# Fitting a nanobody to a DUF4286 family protein

A phenylalanine on one of the target's strands presents its ring to an incoming nanobody, with helices and loops making up the rest of the site. The target is a DUF4286 family protein from Sodaliphilus pleomorphus.

Target sequence: MIVFNTTFHVGEAHCQEFLAWLREEYVPRATAHGVLIHPRLHRIMGHRGADADGGVSYALQLEVASLGQLQRWNLAVGKDLMARMASRFGSRVVAFSTMMEKLEL

Starting nanobody: QVQLQESGGGLVQPGGSLRLSCIASGRTSSIHEMGWFRQVPGKERTFVSGIDVFLGFTYYVNSVKGRFTISRDRAKNTVYLQMNSLKPEDTAVYYCAAVDAERIKAYWGQGTQVTVSS

This is the structural model for those sequences.
Amino acid sequence: MIVFNTTFHVGEAHCQEFLAWLREEYVPRATAHGVLIHPRLHRIMGHRGADADGGVSYALQLEVASLGQLQRWNLAVGKDLMARMASRFGSRVVAFSTMMEKLEL
Amino acid sequence: QVQLQESGGGLVQPGGSLRLSCIASGRTSSIHEMGWFRQVPGKERTFVSGIDVFLGFTYYVNSVKGRFTISRDRAKNTVYLQMNSLKPEDTAVYYCAAVDAERIKAYWGQGTQVTVSS
């Protein structure tokens, strides 16, 4: 199982608007087809650089069975979601993604 | 840390093409996203295009889809923006951006001017 983590860095003045959009549009659309599942959202504490004065970082994690399924999801859904985010928030939100293998304890 | 150097801007007629380049140097191993923003004087800097380092996912604002293509040369730590069918509304300063996953920080280049006029 792969964890697809997306970290968003959001200008402080826009956090409530961004979280509402994330909950109402991003997550429902990202998970609609059952390819990405188990959404988890966390606020990242302690990461405040000079370029991010007053900004807040959030991590959204989703699970997917394989990189091939993730690539197909991105073509069908993910590209459109990122384009919608960019159009609505511009440079007020920057994002990056990390893929992690889920290990058992 | 990370330094970004843009090149390839200039003056072009409507319908013309330009290719922007952005070379990343310094501590680049934790860069997970690179992309382009643009700014018209008096306006906020707006997103144009981005590329994910690991999966190669590409993103575009709707106004440039089908006209602009972002690509990456991993060996050269360089991102390109091929801009075709340029319109006067594409006139702006274009900034390269890189996102450092370890520090959760964006780095910006100094910008390159693109001017589209008849």

Every structure and binding effect here is a computed prediction, not a measurement. Numbering runs sequentially along each chain, without an antibody scheme. Each trial makes substitutions in the template, the best nanobody so far.

## Around the target's F96

Problem: Binder H32 in CDR1 and A101 in CDR3 both rest on the target's F96. What does H32L+A101L do?

Solution: The pair is expected to hurt, and no reliable binding arrangement emerges. Leucine suits an aromatic neighbor in principle, but space may be short. Neither substitution can be blamed individually.

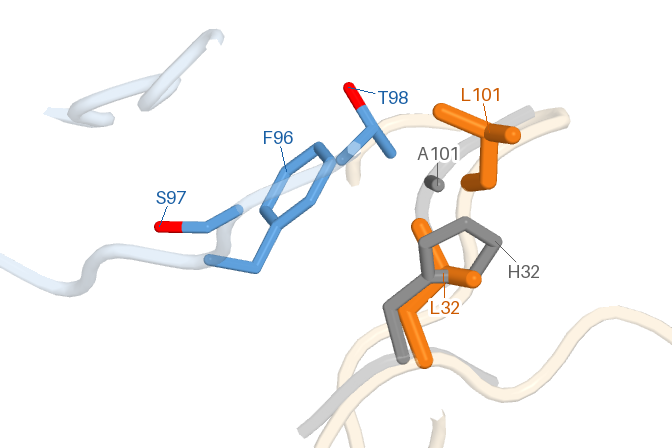
H32L+A101L near target F96, S97 and T98, with old side chains gray, new ones orange and target residues blue. Dashes in these pictures mark polar contacts in a single prediction; the discussion ignores those that don't recur across predictions.

## CDR2 and the helices

Problem: Binder Y59 lies against the target's helical K79 and M82. How does Y59I fare?

Solution: It is computed to be unfavorable, and the nanobody's placement becomes uncertain. A short, branched isoleucine probably cannot replace the flat ring against these long side chains.

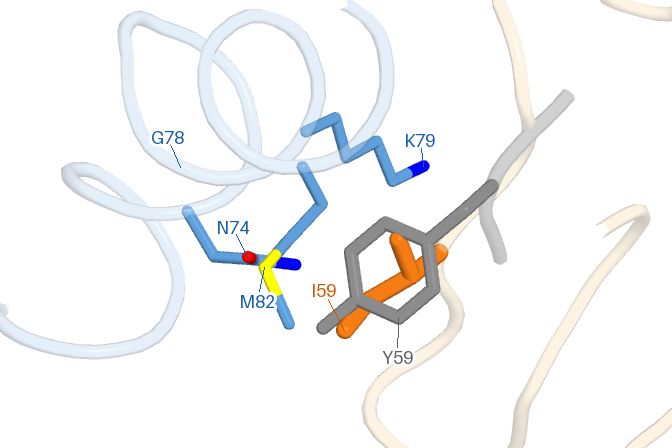
Y59I with target N74, G78, K79 and M82.

Problem: Binder F54 touches target M99, while Y59 meets K79 and M82. What happens with F54T+Y59T?

Solution: This combination is expected to hurt. The complex cannot be modelled with confidence. Trading both rings for small, polar threonines plausibly removes useful packing, though their separate effects are unknown.

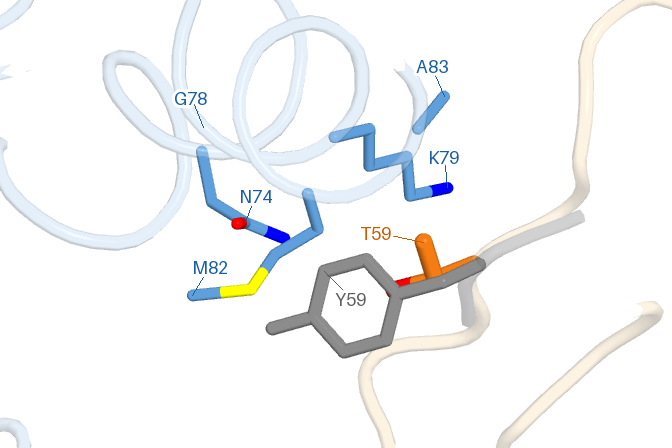
Y59T with target N74, K79, M82 and A83.

Problem: Binder F57 sits against the target's helical L70, Q71 and N74. What is the effect of F57W?

Solution: It is expected to help greatly and joins the template. Tryptophan keeps those neighbors and also reaches target F4 on a strand. Its larger ring system likely fills space between helix and strand, burying more hydrophobic surface.

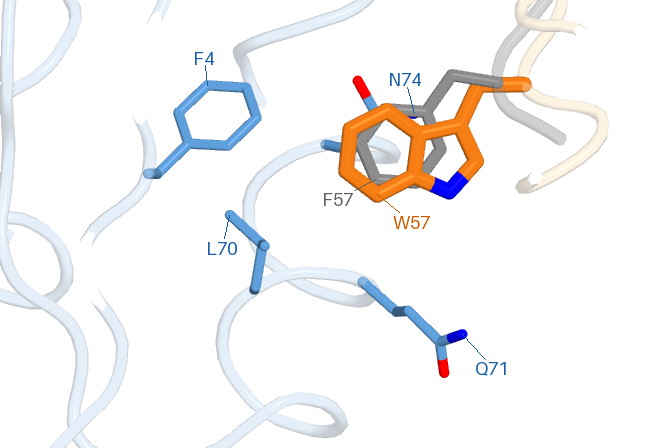
F57W among target F4, L70, Q71 and N74.

## CDR3 along the strands

Problem: Binder V99 nestles against target V94 and F96. How does V99Y compare?

Solution: The substitution is computed to be strongly unfavorable. No dependable docking is found, suggesting that tyrosine is too bulky for the space valine occupies.

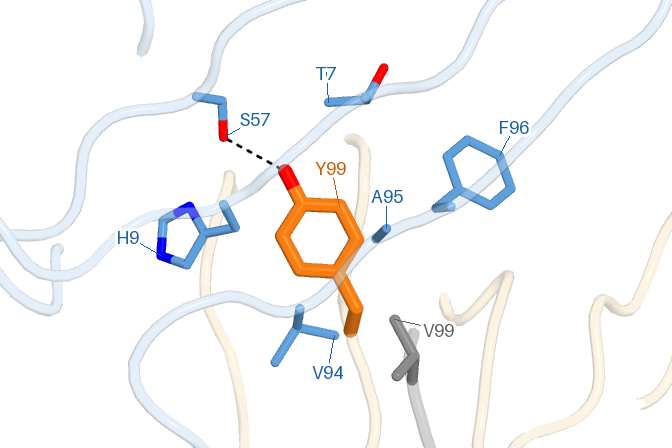
V99Y near target H9, V94, A95 and F96.

Problem: Binder E102 has no consistent partner on the target. What follows from E102S?

Solution: It is expected to hurt. Serine finds no steady partner either. Elsewhere, binder F37, I104 and A106 gain contact with target S91, I44 and V94, respectively, while binder F47 loses target A83. These shifts do not clearly explain the result.

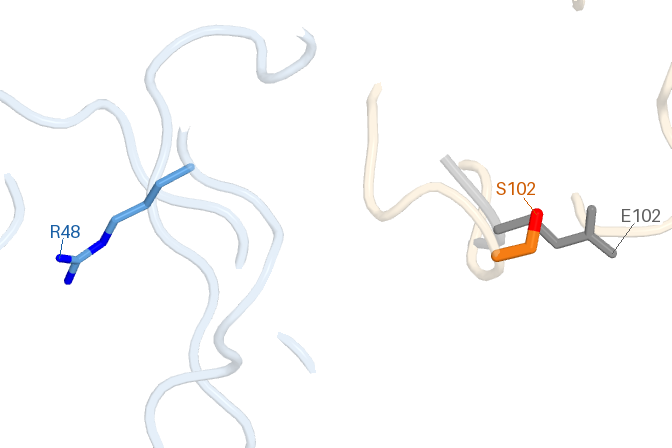
E102S with target R48.

## The helical side of the site

Problem: Binder W57 spans target F4, L70, Q71 and N74. What does W57H do?

Solution: This is computed to be highly unfavorable, leaving the binding geometry unresolved. Histidine is aromatic, but probably too small and polar to cover F4 and L70.

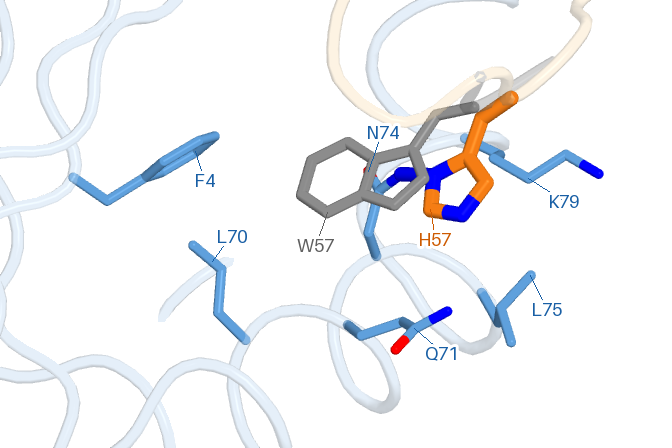
W57H among target F4, L70, Q71 and N74.

Problem: Binder Y59 contacts target K79 and M82, whereas E102 lacks a regular partner. How does Y59L+E102T fare?

Solution: Together they are expected to hurt badly, and the predicted placement is unreliable. Other substitutions at each position have been unfavorable alone, so either could contribute.

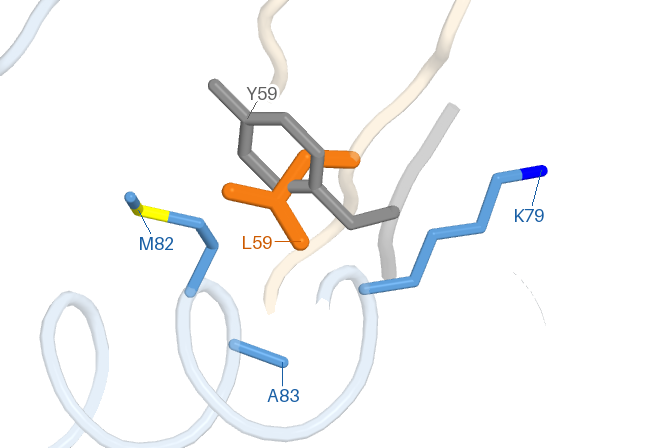
Y59L beside target K79, M82 and A83.

## The strands and the neighboring loop

Problem: Binder E33 leans on target F96, and R103 only grazes target R48. What comes of E33Q+R103K?

Solution: The pair is computed to be favorable, and both enter the template. Q33 stays on F96, K103 brushes the target's loop residues H47 and G49, and binder E102 gains a backbone hydrogen bond to H47. Neutral glutamine may suit the ring better than a carboxylate, or lysine may let the loops settle together. The trial cannot separate these explanations.

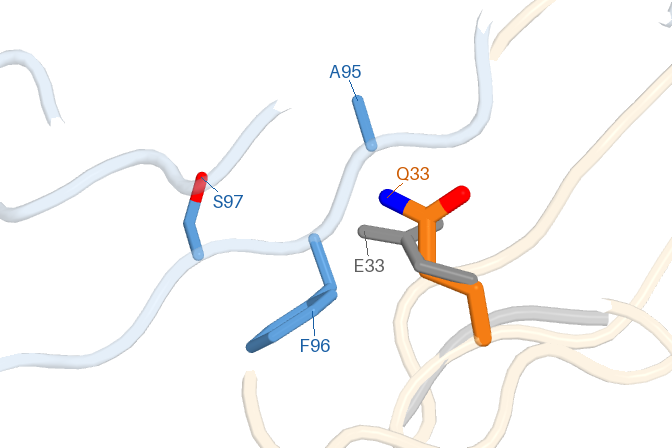
E33Q beside target A95, F96 and S97.

Problem: Binder A106 in CDR3 makes glancing contact with target V94. What about A106S?

Solution: It is expected to hurt. The light contact persists, so the contacts offer little explanation, although a hydroxyl may be poorly suited to a valine neighbor.

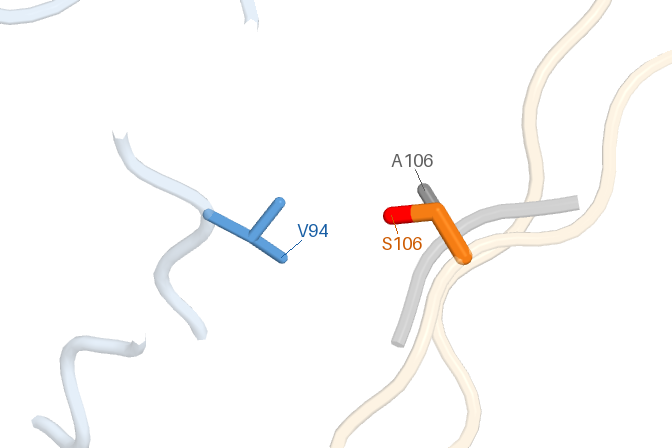
A106S next to target V94.

## CDR2 between strand and helix

Problem: Binder D52 skims target S97, and Y59 rests on K79 and M82. What does D52E+Y59F do?

Solution: The combination is computed to be very unfavorable. E52 now grazes target M99, and F59 keeps tyrosine's partners. Binder T58 gains a hydrogen bond to target K79, while binder F37 loses target G90. The longer acid or the missing hydroxyl could be responsible, but keeping a ring at 59 is not enough here.

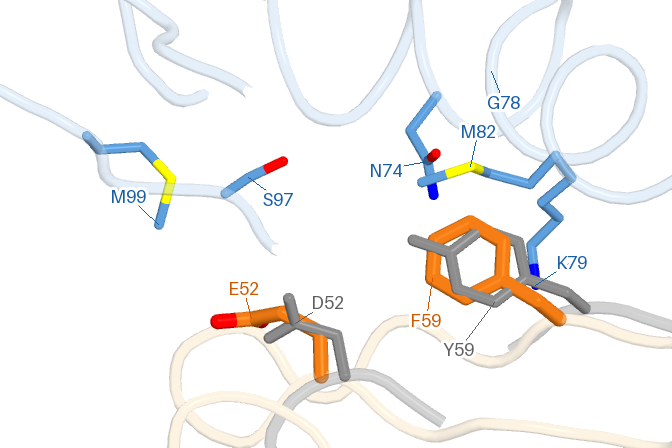
D52E+Y59F with target K79, M82, S97 and M99.

## The CDR3 contact patch

Problem: Binder A101 touches target F96, and I104 contacts target T7, H9, H47 and F96. How does A101F+I104V compare?

Solution: It is expected to hurt severely, and no trustworthy complex is predicted. Phenylalanine may crowd F96, while valine may fall short of isoleucine's partners. Neither effect is isolated.

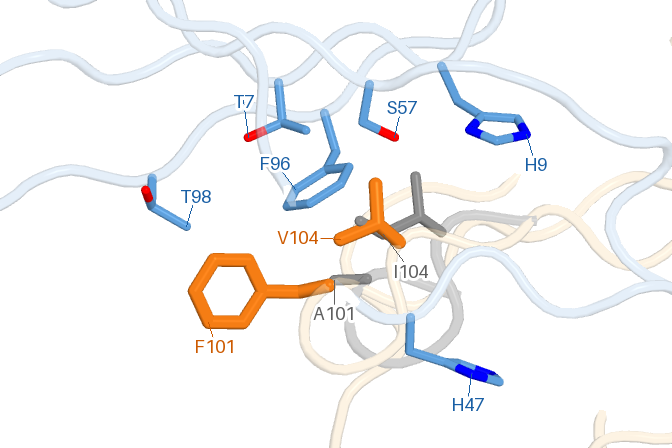
A101F+I104V near target T7, H9, H47 and F96.

Problem: Binder V99 lies against target V94 and F96. What happens with V99N?

Solution: This is computed to be strongly unfavorable. Asparagine retains V94 and hydrogen-bonds to the backbone of target A95, but loses F96. Binder E102 also loses its bond to target H47, and binder I104 leaves target T7 and H47. Taken with V99Y, this suggests that a compact, nonpolar side chain helps seat the whole loop.

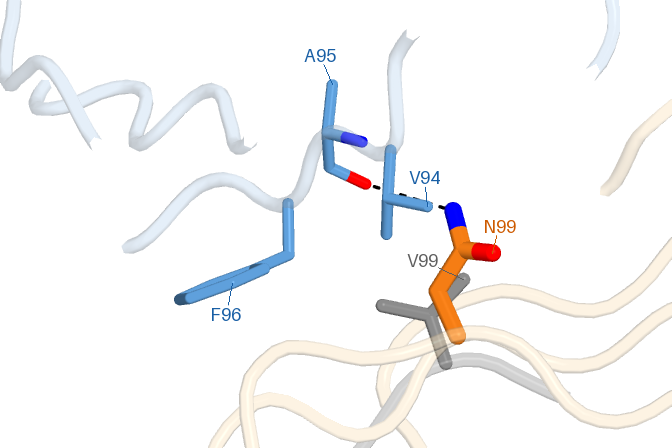
V99N against target V94, A95 and F96.

## CDR2 from edge to center

Problem: Binder D52 has only a faint contact with target S97. What is the effect of D52A?

Solution: It is expected to make essentially no difference, so the template keeps aspartate. Alanine has no consistent target contact, implying that the acid contributes little.

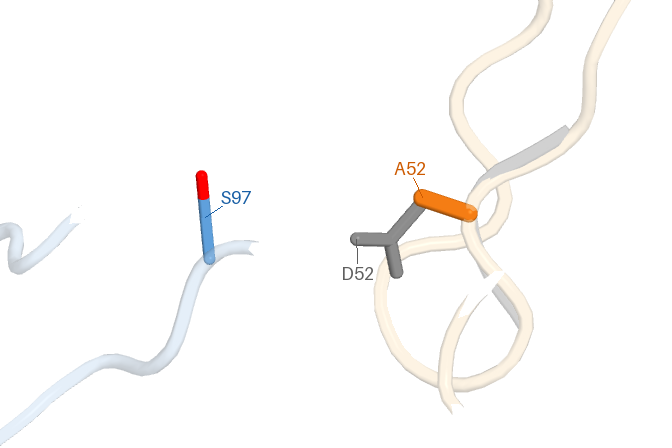
D52A near target S97.

Problem: Binder W57 covers target F4, L70, Q71 and N74. How does W57Q fare?

Solution: The substitution is expected to hurt greatly, with the nanobody's position left in doubt. Glutamine can form hydrogen bonds but, like histidine, lacks the broad hydrophobic face this spot seems to favor.

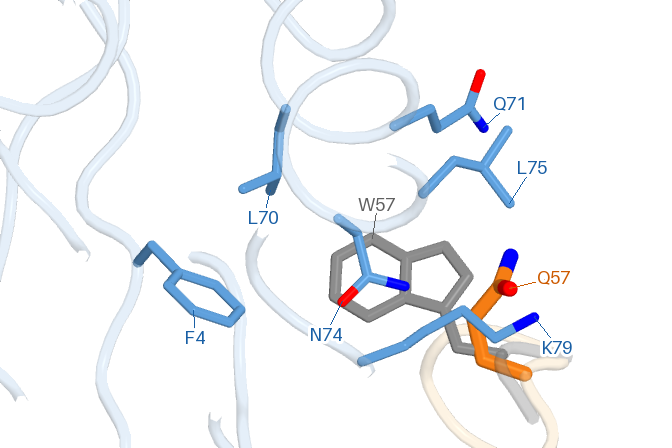
W57Q among target F4, L70, Q71 and N74.

## CDR3 beside the target's histidines

Problem: Binder I104 meets target T7, H9, H47 and F96. What does I104Y do?

Solution: It is computed to be favorable and is carried forward. Tyrosine preserves those contacts and extends to target S57 on a strand. Its ring and hydroxyl plausibly suit this mixture of aromatic and polar neighbors.

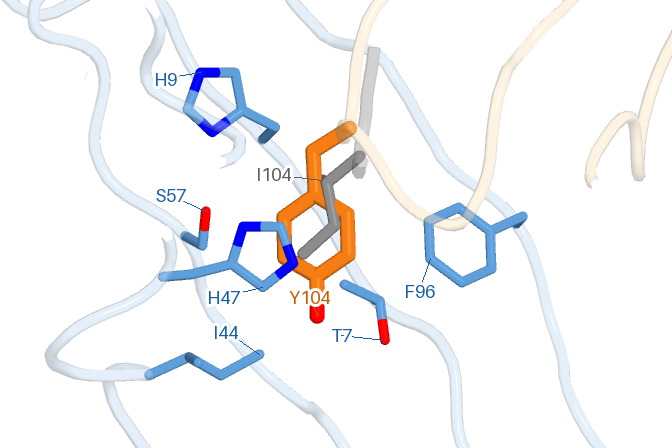
I104Y among target T7, H9, H47, S57 and F96.

## The assembled interface

The best design carries E33Q+F57W+R103K+I104Y. Its predicted binding is far better than the starting nanobody's, and its interface is modelled with confidence.

Final nanobody: QVQLQESGGGLVQPGGSLRLSCIASGRTSSIHQMGWFRQVPGKERTFVSGIDVFLGWTYYVNSVKGRFTISRDRAKNTVYLQMNSLKPEDTAVYYCAAVDAEKYKAYWGQGTQVTVSS

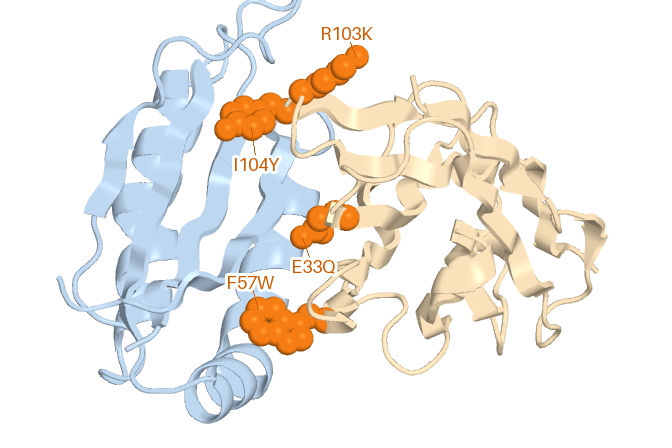
The final complex, with the target pale blue, the binder pale orange and side chains that differ from the start as orange spheres.

## What this target wants from a binder

On the helical side, the predictions favor a large hydrophobic ring at binder position 57, where tryptophan reaches target F4, L70 and N74. They also favor keeping Y59 against target K79, M82 and A83, although only its replacement by isoleucine is tested alone.

Around target F96, the favored arrangement is a compact, nonpolar V99, with the longer Y104 reaching across to target H9, H47 and S57. Small A101 is worth keeping, though larger residues there appear only in paired substitutions. Q33 and K103 are favored as a pair, accompanied by a backbone hydrogen bond from binder E102 to target H47.

Other modelled contacts complete the interface. Binder L55 touches target M99, and framework residues F37, F47 and W108 meet target G90, A83 with A86, and S91, respectively. Binder E44 forms a salt bridge with target R92. None of these binder positions is varied.

The predictions argue against smaller polar residues at binder position 57, bulky or polar ones at 99, and serine at 102 or 106. A new hydrogen bond is not expected to be worth having if it costs the surrounding packing.